The site on this heterokaryon incompatibility domain-containing protein from Sordariomycetes posed a problem of mixed chemistry. Leucine, methionine and aromatic side chains lay among acidic and polar groups, so a binder had to cover greasy surface without burying charges or hydrogen-bonding groups unpartnered.

Target sequence: MRLIDVLTLRLHEFNDPVSVPYAILSHTWEGDEITFQDMEDLAIARTKNSFSKIEATCRTALDQGIHYVWVDTCCIDKSSSAELSEALNSMFRWYKNAIYCFAFLSDLPAGSQFRASDDVRKCRWFTRGWTLQELIAPTTVIFYDANWNFLGTKQELAQEIQAITDVDEGVLKGGMPLTAIPLAKRMS

Starting design, a 90-residue minibinder: GRLERLHEEMREAAYRVAVEQGNAAALFAARTMSFLTEEQTRRFIEQMEREQRAAEAQGPRSDPDERAYRATNIEMLKAALAVQERWRRQ

Modelled complex:
């Protein structure tokens, strides 16, 4: 498993199981994402608009006392069949074992409130069925707006998240196993 | 761009297979499958089909949950490949 060092922005390889605490980014792809190859030359990586998301992820982790982050677009060497095979078999565990999952709502304007904003319902993060696994598997999910302002945790926002996703509040607060939820609701 | 749209369609196609087969553990594989080139997708199908045949030959000694997970992943990869083939023909 490769992780970003939040101070140097360099990739480091760790043996599985990873013994260091790390945060994981949950995001929708918005074009020109930072790749593994981009991270080999930070001067080039910094020319891409998406690099600010990597920097903000790292800064946010550091503010939480976490020194490593995982980001799907740049922490996997997609030219390596071995790394792709590892990811296929391990990605659930990587999200589950993260200390924090940062859910970045890149299309939620700064100053929005999670409870009072119809803008939250329209966020691409909530419109993608596959982001539901990244909501459910990590114990702690923290939501951020487009400017990386804190919105709340999965547990704190469970009622609003249930209203948006139909994922049961009990699962969001960690009281019910995934298998107790109808499959159709988990995939809405 | 165009590449991101391809990856999104691959991920959606693979995700739907995992939903239809009711395999919650396989849902996470859809994200990784969207990273694959067409050549890599074909190689993973071939590798997993070999592993599945070997596991089936072991009968009750092989883990049925692993066989079910791998069977779902094979169908997910085939759905992703169908998207890649369609895009190549355009």
């Amino acid at each position: 498993m490769r992780l970003i060092d939040v101070l140097t922005l360099r990739l480091h390889e760790f043996n599985d199981p990873v013994s260091v605490p790390y945060a994981i980014l949950s995001h929708t792809w918005e074009g020109d994402e930072i790749t593994f190859q981009d991270m080999e030359d930070l001067a080039i990586a910094r020319t891409k608009n998406s690099f600010s998301k990597i920097e903000a992820t790292c800064r946010t982790a550091l503010d939480q006392g976490i020194h490593y982050v995982w980001v799907d677009t740049c922490c996997i060497d997609k030219s390596s069949s071995a790394e792709l095979s590892e990811a296929l078999n391990s990605m659930f565990r990587w999200y589950k074992n993260a200390i924090y999952c940062f859910a970045f709502l890149s299309d939620l304007p700064a100053g929005s409130q999670f409870r009072a904003s119809d803008d939250v319902r329209k966020c691409r993060w909530f419109t993608r069925g596959w982001t539901l696994q990244e909501l459910i598997a990590p114990t702690t999910v923290i939501f951020y707006d487009a400017n990386w302002n804190f919105l709340g945790t999965k547990q704190e926002l469970a009622q609003e998240i249930q209203a948006i996703t139909d994922v049961d509040e009990g699962v969001l607060k960690g009281g019910m196993p995934l298998t107790a939820i109808p499959l159709a609701k988990r995939m809405s | 761009g165009r590449l991101e749209r391809l990856h999104e369609e691959m991920r959606e196609a693979a995700y739907r297979v995992a939903v239809e087969q009711g395999n919650a553990a396989a849902l996470f594989a859809a994200r990784t499958m969207s990273f694959l080139t067409e050549e890599q997708t074909r190689r993973f199908i071939e590798q997993m089909e070999r592993e599945q045949r070997a596991a089936e030959a072991q009968g009750p000694r092989s883990d049925p949950d692993e066989r079910a997970y791998r069977a779902t992943n094979i169908e997910m990869l085939k759905a992703a490949l169908a998207v890649q083939e369609r895009w190549r023909r355009q």

All structures and outcomes were derived from computed predictions, and none was measured.

At the start, the binder's second helix laid Phe28 against target Met91, Phe92 and Tyr95, and paired Arg31 with target Asp72 and Glu134. Helix 1 reached target Trp29 and Trp130, while helices 3 and 4 met the stretch around target Leu88. Each round altered the baseline, meaning the best design so far, and was compared with it.

## Round 1: positions 15 and 27

Swapping in arginine in place of Tyr15 and methionine in place of Leu27 left a weaker predicted binder. On helix 1, Tyr15 had rested against target Gly129 and Trp130 and hydrogen-bonded to the Gly129 backbone; on helix 2, Leu27 had engaged target Gln133. The variant could not be placed reliably on the target, so neither mutation could be singled out. The starting design remained the baseline.

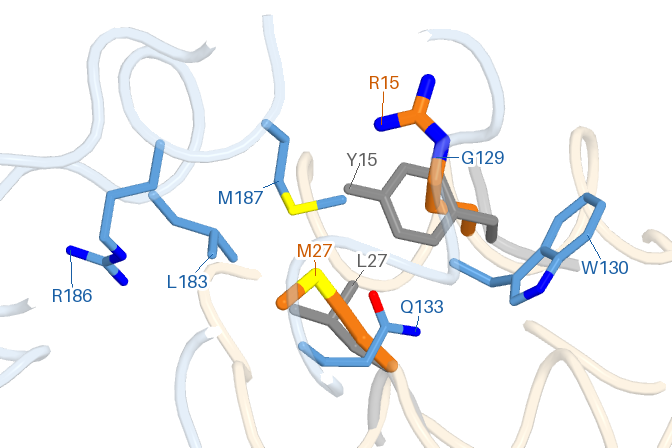
Arginine in place of Tyr15 and methionine in place of Leu27 near target Gly129, Trp130 and Gln133, with old side chains gray, new ones orange and target residues blue. Only one of the repeated predictions is pictured each time, with dashes for its possible hydrogen bonds; a bond that most other predictions lack is treated as absent in the text.

## Round 2: positions 43 and 44

With glycine in place of Arg43 and alanine in place of Phe44, predicted binding was far higher. On helix 3, Arg43 had only grazed target Ser81, whereas the glycine backbone hydrogen-bonded to it. Phe44 had covered target Leu84, Ser85 and Leu88; alanine touched just Leu84.

Binder Ala25 and Ala29 now reached target Phe92 and Leu88, respectively, although binder Glu8 lost its salt bridge to target Arg128. Removing bulk probably let helix 2 settle more closely, but the credit belonged to the pair. Both mutations were carried forward.

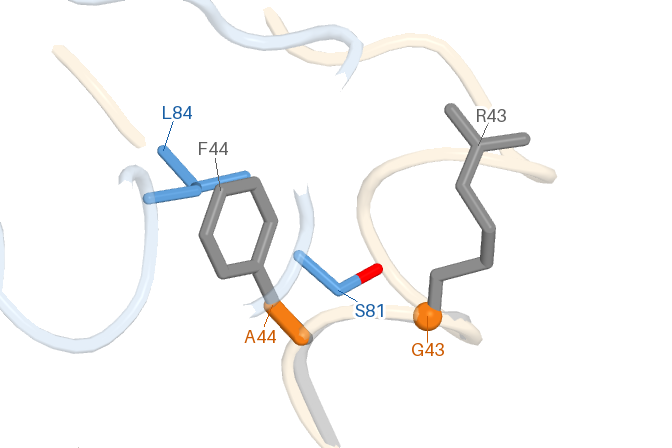
Glycine in place of Arg43 and alanine in place of Phe44 beside target Ser81 and Leu84, with the old binder laid onto the new pose.

## Round 3: positions 69 and 77

Alanine in place of Tyr69, together with phenylalanine in place of Leu77, seemed to hurt modelled binding badly. On helix 4, position 69 lost its hold on target Asn89, while position 77 still met target Leu88. Binder Ala25 and Met33 also came away from target Phe92 and Leu88. Too little side chain at 69, too much at 77, or both may have unsettled the fit, and the pair was dropped.

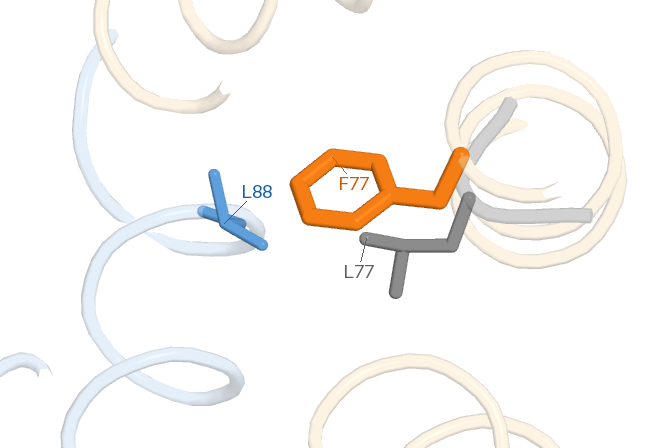
Phenylalanine in place of Leu77 beside target Leu88.

## Round 4: position 69

Leucine in place of Tyr69 made a stronger predicted binder. Both side chains lay against target Asn89, and the hydrogen bond from binder Gly43 to target Ser81 disappeared, so the contacts did not explain the gain. Perhaps leucine fitted more easily than the ring while keeping a reach that alanine lacked. Leu69 joined Gly43 and Ala44 in the baseline.

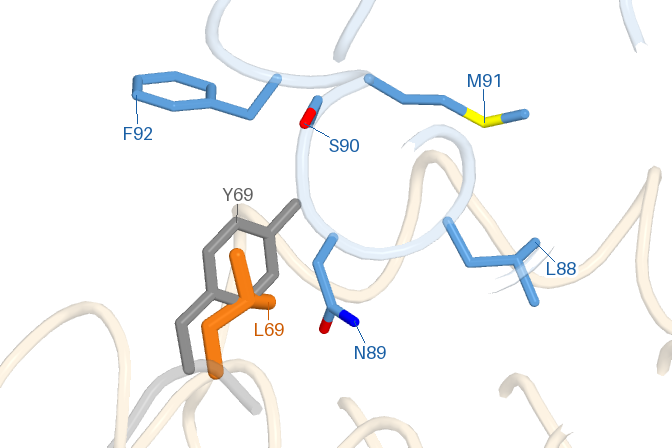
Leucine in place of Tyr69 near target Leu88, Asn89 and Phe92.

## Round 5: position 70

For serine in place of Arg70, computed binding held steady. The arginine had leaned on target Asn89 from helix 4, and the shorter serine scarcely reached it. Binder Met48 lost contact with target Leu88 and Asn89, while binder Gly43 regained its hydrogen bond. The arginine appeared dispensable, but the baseline stood.

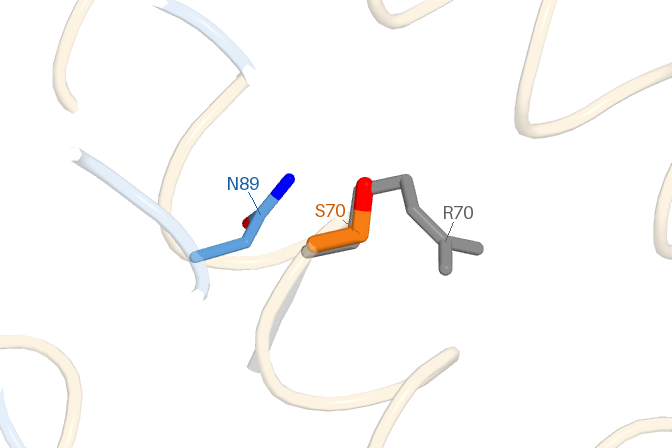
Serine in place of Arg70 beside target Asn89.

## Round 6: positions 31 and 48

Putting asparagine in place of Arg31 and tyrosine in place of Met48 appeared to hurt predicted binding. Arg31 had formed salt bridges with target Asp72 and Glu134, hydrogen-bonded to the target's His27 backbone and lain against its Trp29 and Trp130. Asparagine, short and neutral, kept only Trp130.

On helix 3, Tyr48 preserved methionine's contacts and added hydrogen bonds to target Ser85 and Asn89. Leaving the acids unpartnered was the likelier cost, though the mutations were not separated. Neither was kept.

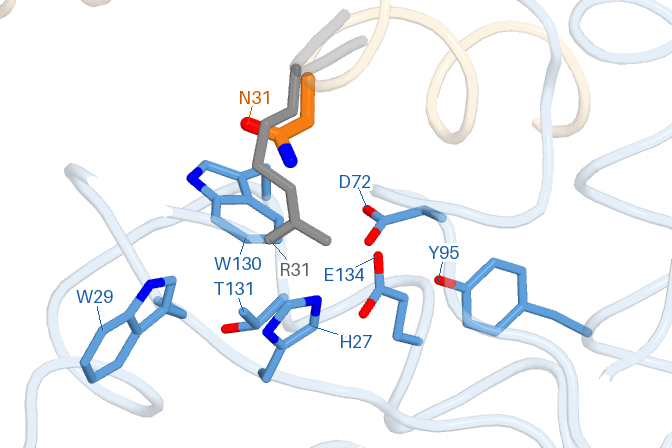
Asparagine in place of Arg31 among target His27, Trp29, Asp72, Trp130 and Glu134.

## Round 7: positions 29 and 44

Introducing isoleucine in place of Ala29 and glycine in place of Ala44 left a binder expected to be weaker. Isoleucine on helix 2 kept target Leu88 and added Met91, but glycine all but lost target Leu84, and binder Met33 parted from target Leu88. The branched side chain may have crowded a close approach, or a second consecutive glycine may have loosened helix 3. Both alanines stayed.

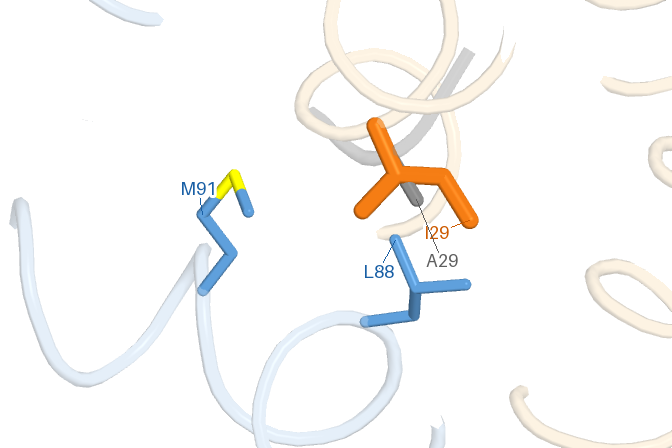
Isoleucine in place of Ala29 beside target Leu88 and Met91.

## Round 8: position 32

With serine in place of Thr32, predicted binding was essentially unchanged. This helix 2 residue lost target Leu88 but still met Met91, suggesting that threonine's extra methyl group contributed little. The baseline kept threonine.

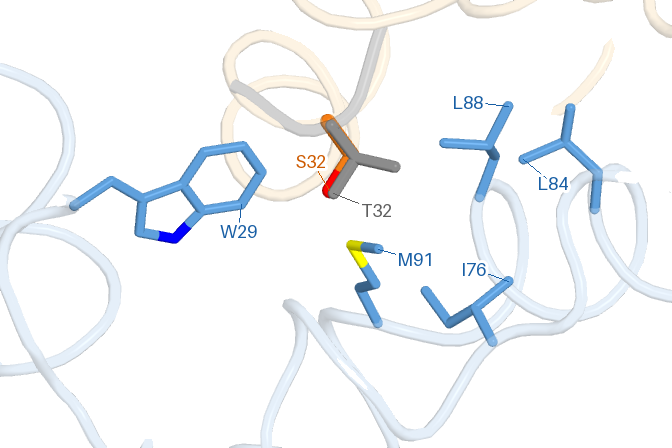
Serine in place of Thr32 near target Leu84, Leu88 and Met91.

## Round 9: position 19

Tyrosine in place of Val19 seemed to do nothing for modelled affinity. Valine on helix 1 had touched target Leu183, and the larger ring also spread over Ala184 and Met187. Covering more of this patch apparently brought no net benefit, and the mutation was set aside.

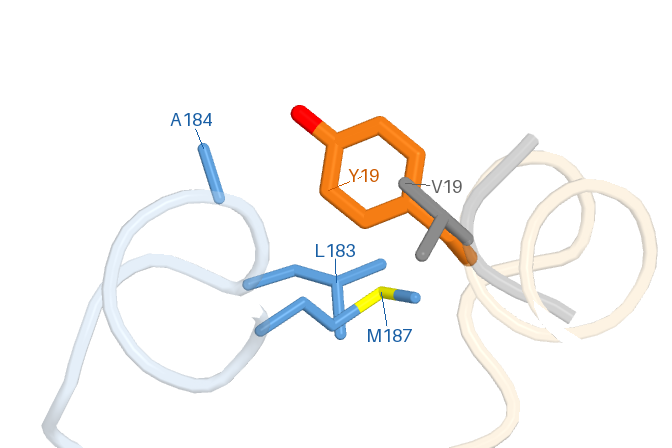
Tyrosine in place of Val19 beside target Leu183, Ala184 and Met187.

## Round 10: positions 15 and 29

Swapping in arginine in place of Tyr15 and serine in place of Ala29 gave an equally good predicted binder. Position 15 kept target Met187 but lost Arg186, while the small serine stayed against target Leu88 and hydrogen-bonded to its backbone. Arginine at 15 was thus tolerated here, with a different baseline and partner mutation from round 1. Neither mutation was adopted.

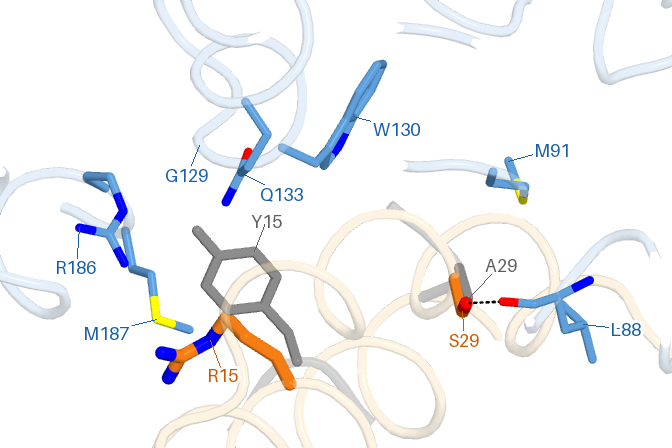
Arginine in place of Tyr15 and serine in place of Ala29, with target Leu88, Arg186 and Met187.

## Round 11: position 28

For methionine in place of Phe28, computed binding stayed level. Methionine retained target Met91, Phe92, Tyr95, Gln133 and Glu134, losing Ala137, while binder Ala24 slipped off target Leu178. A flexible nonpolar chain could apparently stand in for the ring, though phenylalanine remained in the baseline.

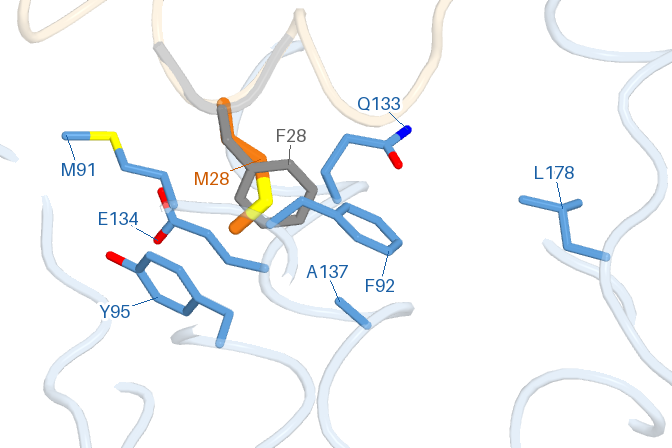
Methionine in place of Phe28 among target Met91, Phe92, Tyr95 and Ala137.

## Round 12: position 15

Phenylalanine in place of Tyr15 made no evident difference to predicted binding. The ring stayed on target Met187 and traded Arg186 for Trp130. Tyrosine made no hydrogen bond to the target in this baseline, which may explain why its hydroxyl was expendable. The mutation was not retained.

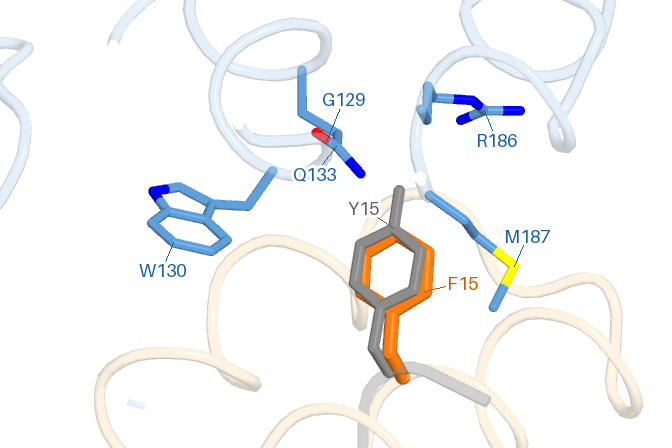
Phenylalanine in place of Tyr15 near target Trp130, Arg186 and Met187.

## Round 13: positions 40 and 73

Glutamate in place of Gln40 and isoleucine in place of Asn73 left the binder's expected strength about the same. On helix 3, glutamate touched target Lys78 as glutamine had, without forming a salt bridge. On helix 4, Asn73 had hydrogen-bonded to target Asn89 and the Leu88 backbone; isoleucine simply nestled against both, while binder Met48 and Arg70 lost contacts there. Packing may have compensated for the lost hydrogen bonds. The baseline was unchanged.

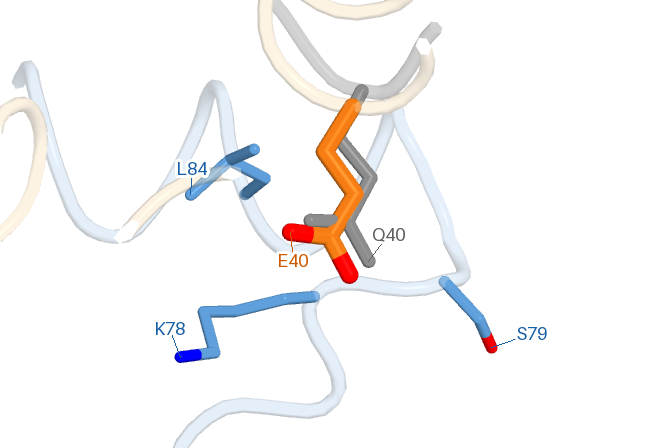
Glutamate in place of Gln40 near target Lys78, Ser79 and Leu84.

## Round 14: positions 35 and 36

With leucine in place of Phe35 and valine in place of Leu36, modelled binding was steady. At the end of helix 2, Leu35 kept target Trp29 and added Lys78; in the following loop, Val36 preserved the contacts with target Lys78 and Leu84. Smaller hydrophobic residues seemed sufficient, but neither was carried forward.

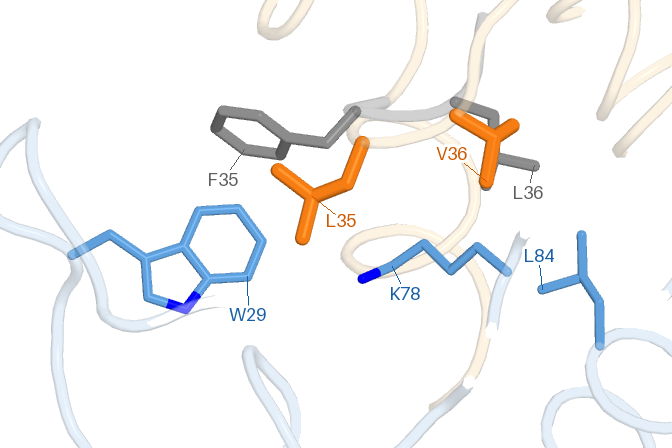
Leucine in place of Phe35 and valine in place of Leu36 beside target Trp29, Lys78 and Leu84.

## Round 15: positions 28 and 44

Alanine in place of Phe28, combined with valine in place of Ala44, seemed to have no net effect on predicted affinity. Of the ring's broad footprint, alanine kept only target Met91 and Phe92. Valine extended from target Leu84 to Ser85 and Leu88, and the backbones of binder Ala24 and Gly43 gained hydrogen bonds to target Gln133 and Ser81. These gains may have masked a loss at 28. The baseline stood.

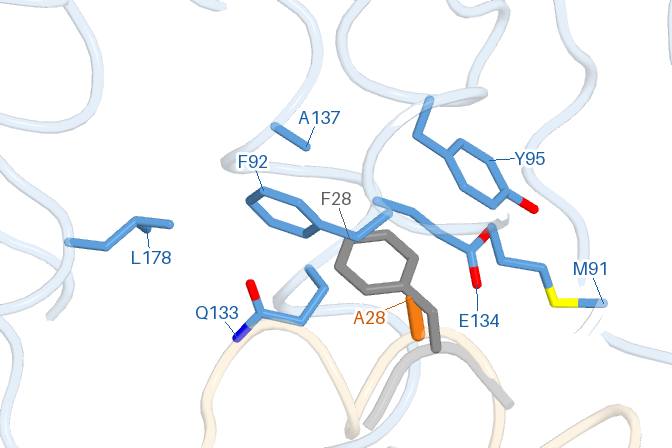
Alanine in place of Phe28 among target Met91, Phe92, Tyr95 and Gln133.

## Round 16: positions 19 and 27

Putting isoleucine in place of Val19 and methionine in place of Leu27 yielded a comparable predicted binder. Isoleucine only brushed target Leu183, while methionine kept target Gln133 and reached Leu183 itself, possibly making up the difference. Neither mutation was kept.

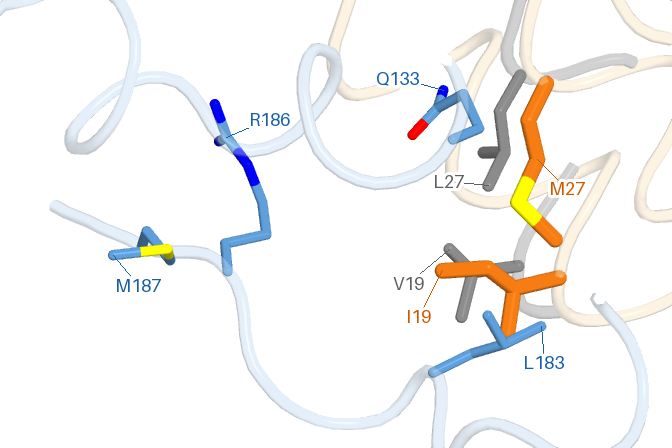
Isoleucine in place of Val19 and methionine in place of Leu27 near target Gln133 and Leu183.

## What the predictions favored

The best design came from round 4. It carried Gly43, Ala44 and Leu69, and was predicted to bind far better than the start, with a confidently modelled interface.

Final sequence: GRLERLHEEMREAAYRVAVEQGNAAALFAARTMSFLTEEQTRGAIEQMEREQRAAEAQGPRSDPDERALRATNIEMLKAALAVQERWRRQ

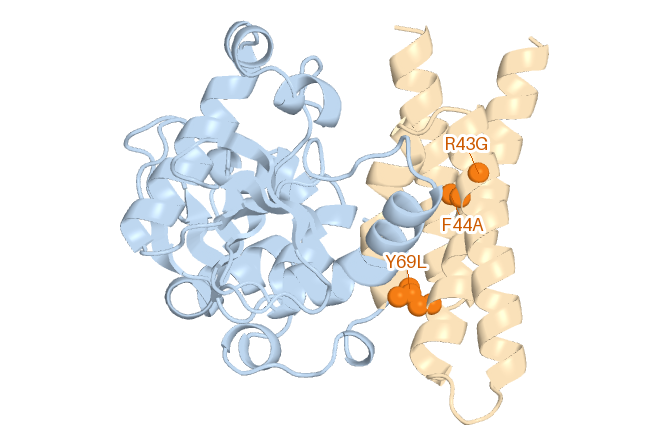
The whole final complex, with the target pale blue, the binder pale orange and the side chains that differ from the start as orange spheres.

The predictions favored helix 2 lying close against target Leu88, Met91 and Phe92, with small residues at binder positions 25 and 29 and a nonpolar one, not necessarily aromatic, at 28. Binder Arg31 supplied the length and charge to meet target Asp72 and Glu134. Helix 3 did best with glycine at 43 paired with alanine at 44, and helix 4 with leucine at 69 against target Asn89 and the original leucine at 77 against target Leu88.

Binder positions 15, 19, 27, 32, 35, 36, 40, 70 and 73 tolerated the substitutions tried on this design, without predicted gain. The cautions all came from paired mutations and were therefore less certain: the predictions argued against keeping bulk at 43 and 44, removing the charge at 31, combining a larger 29 with glycine at 44, and truncating 69 while enlarging 77.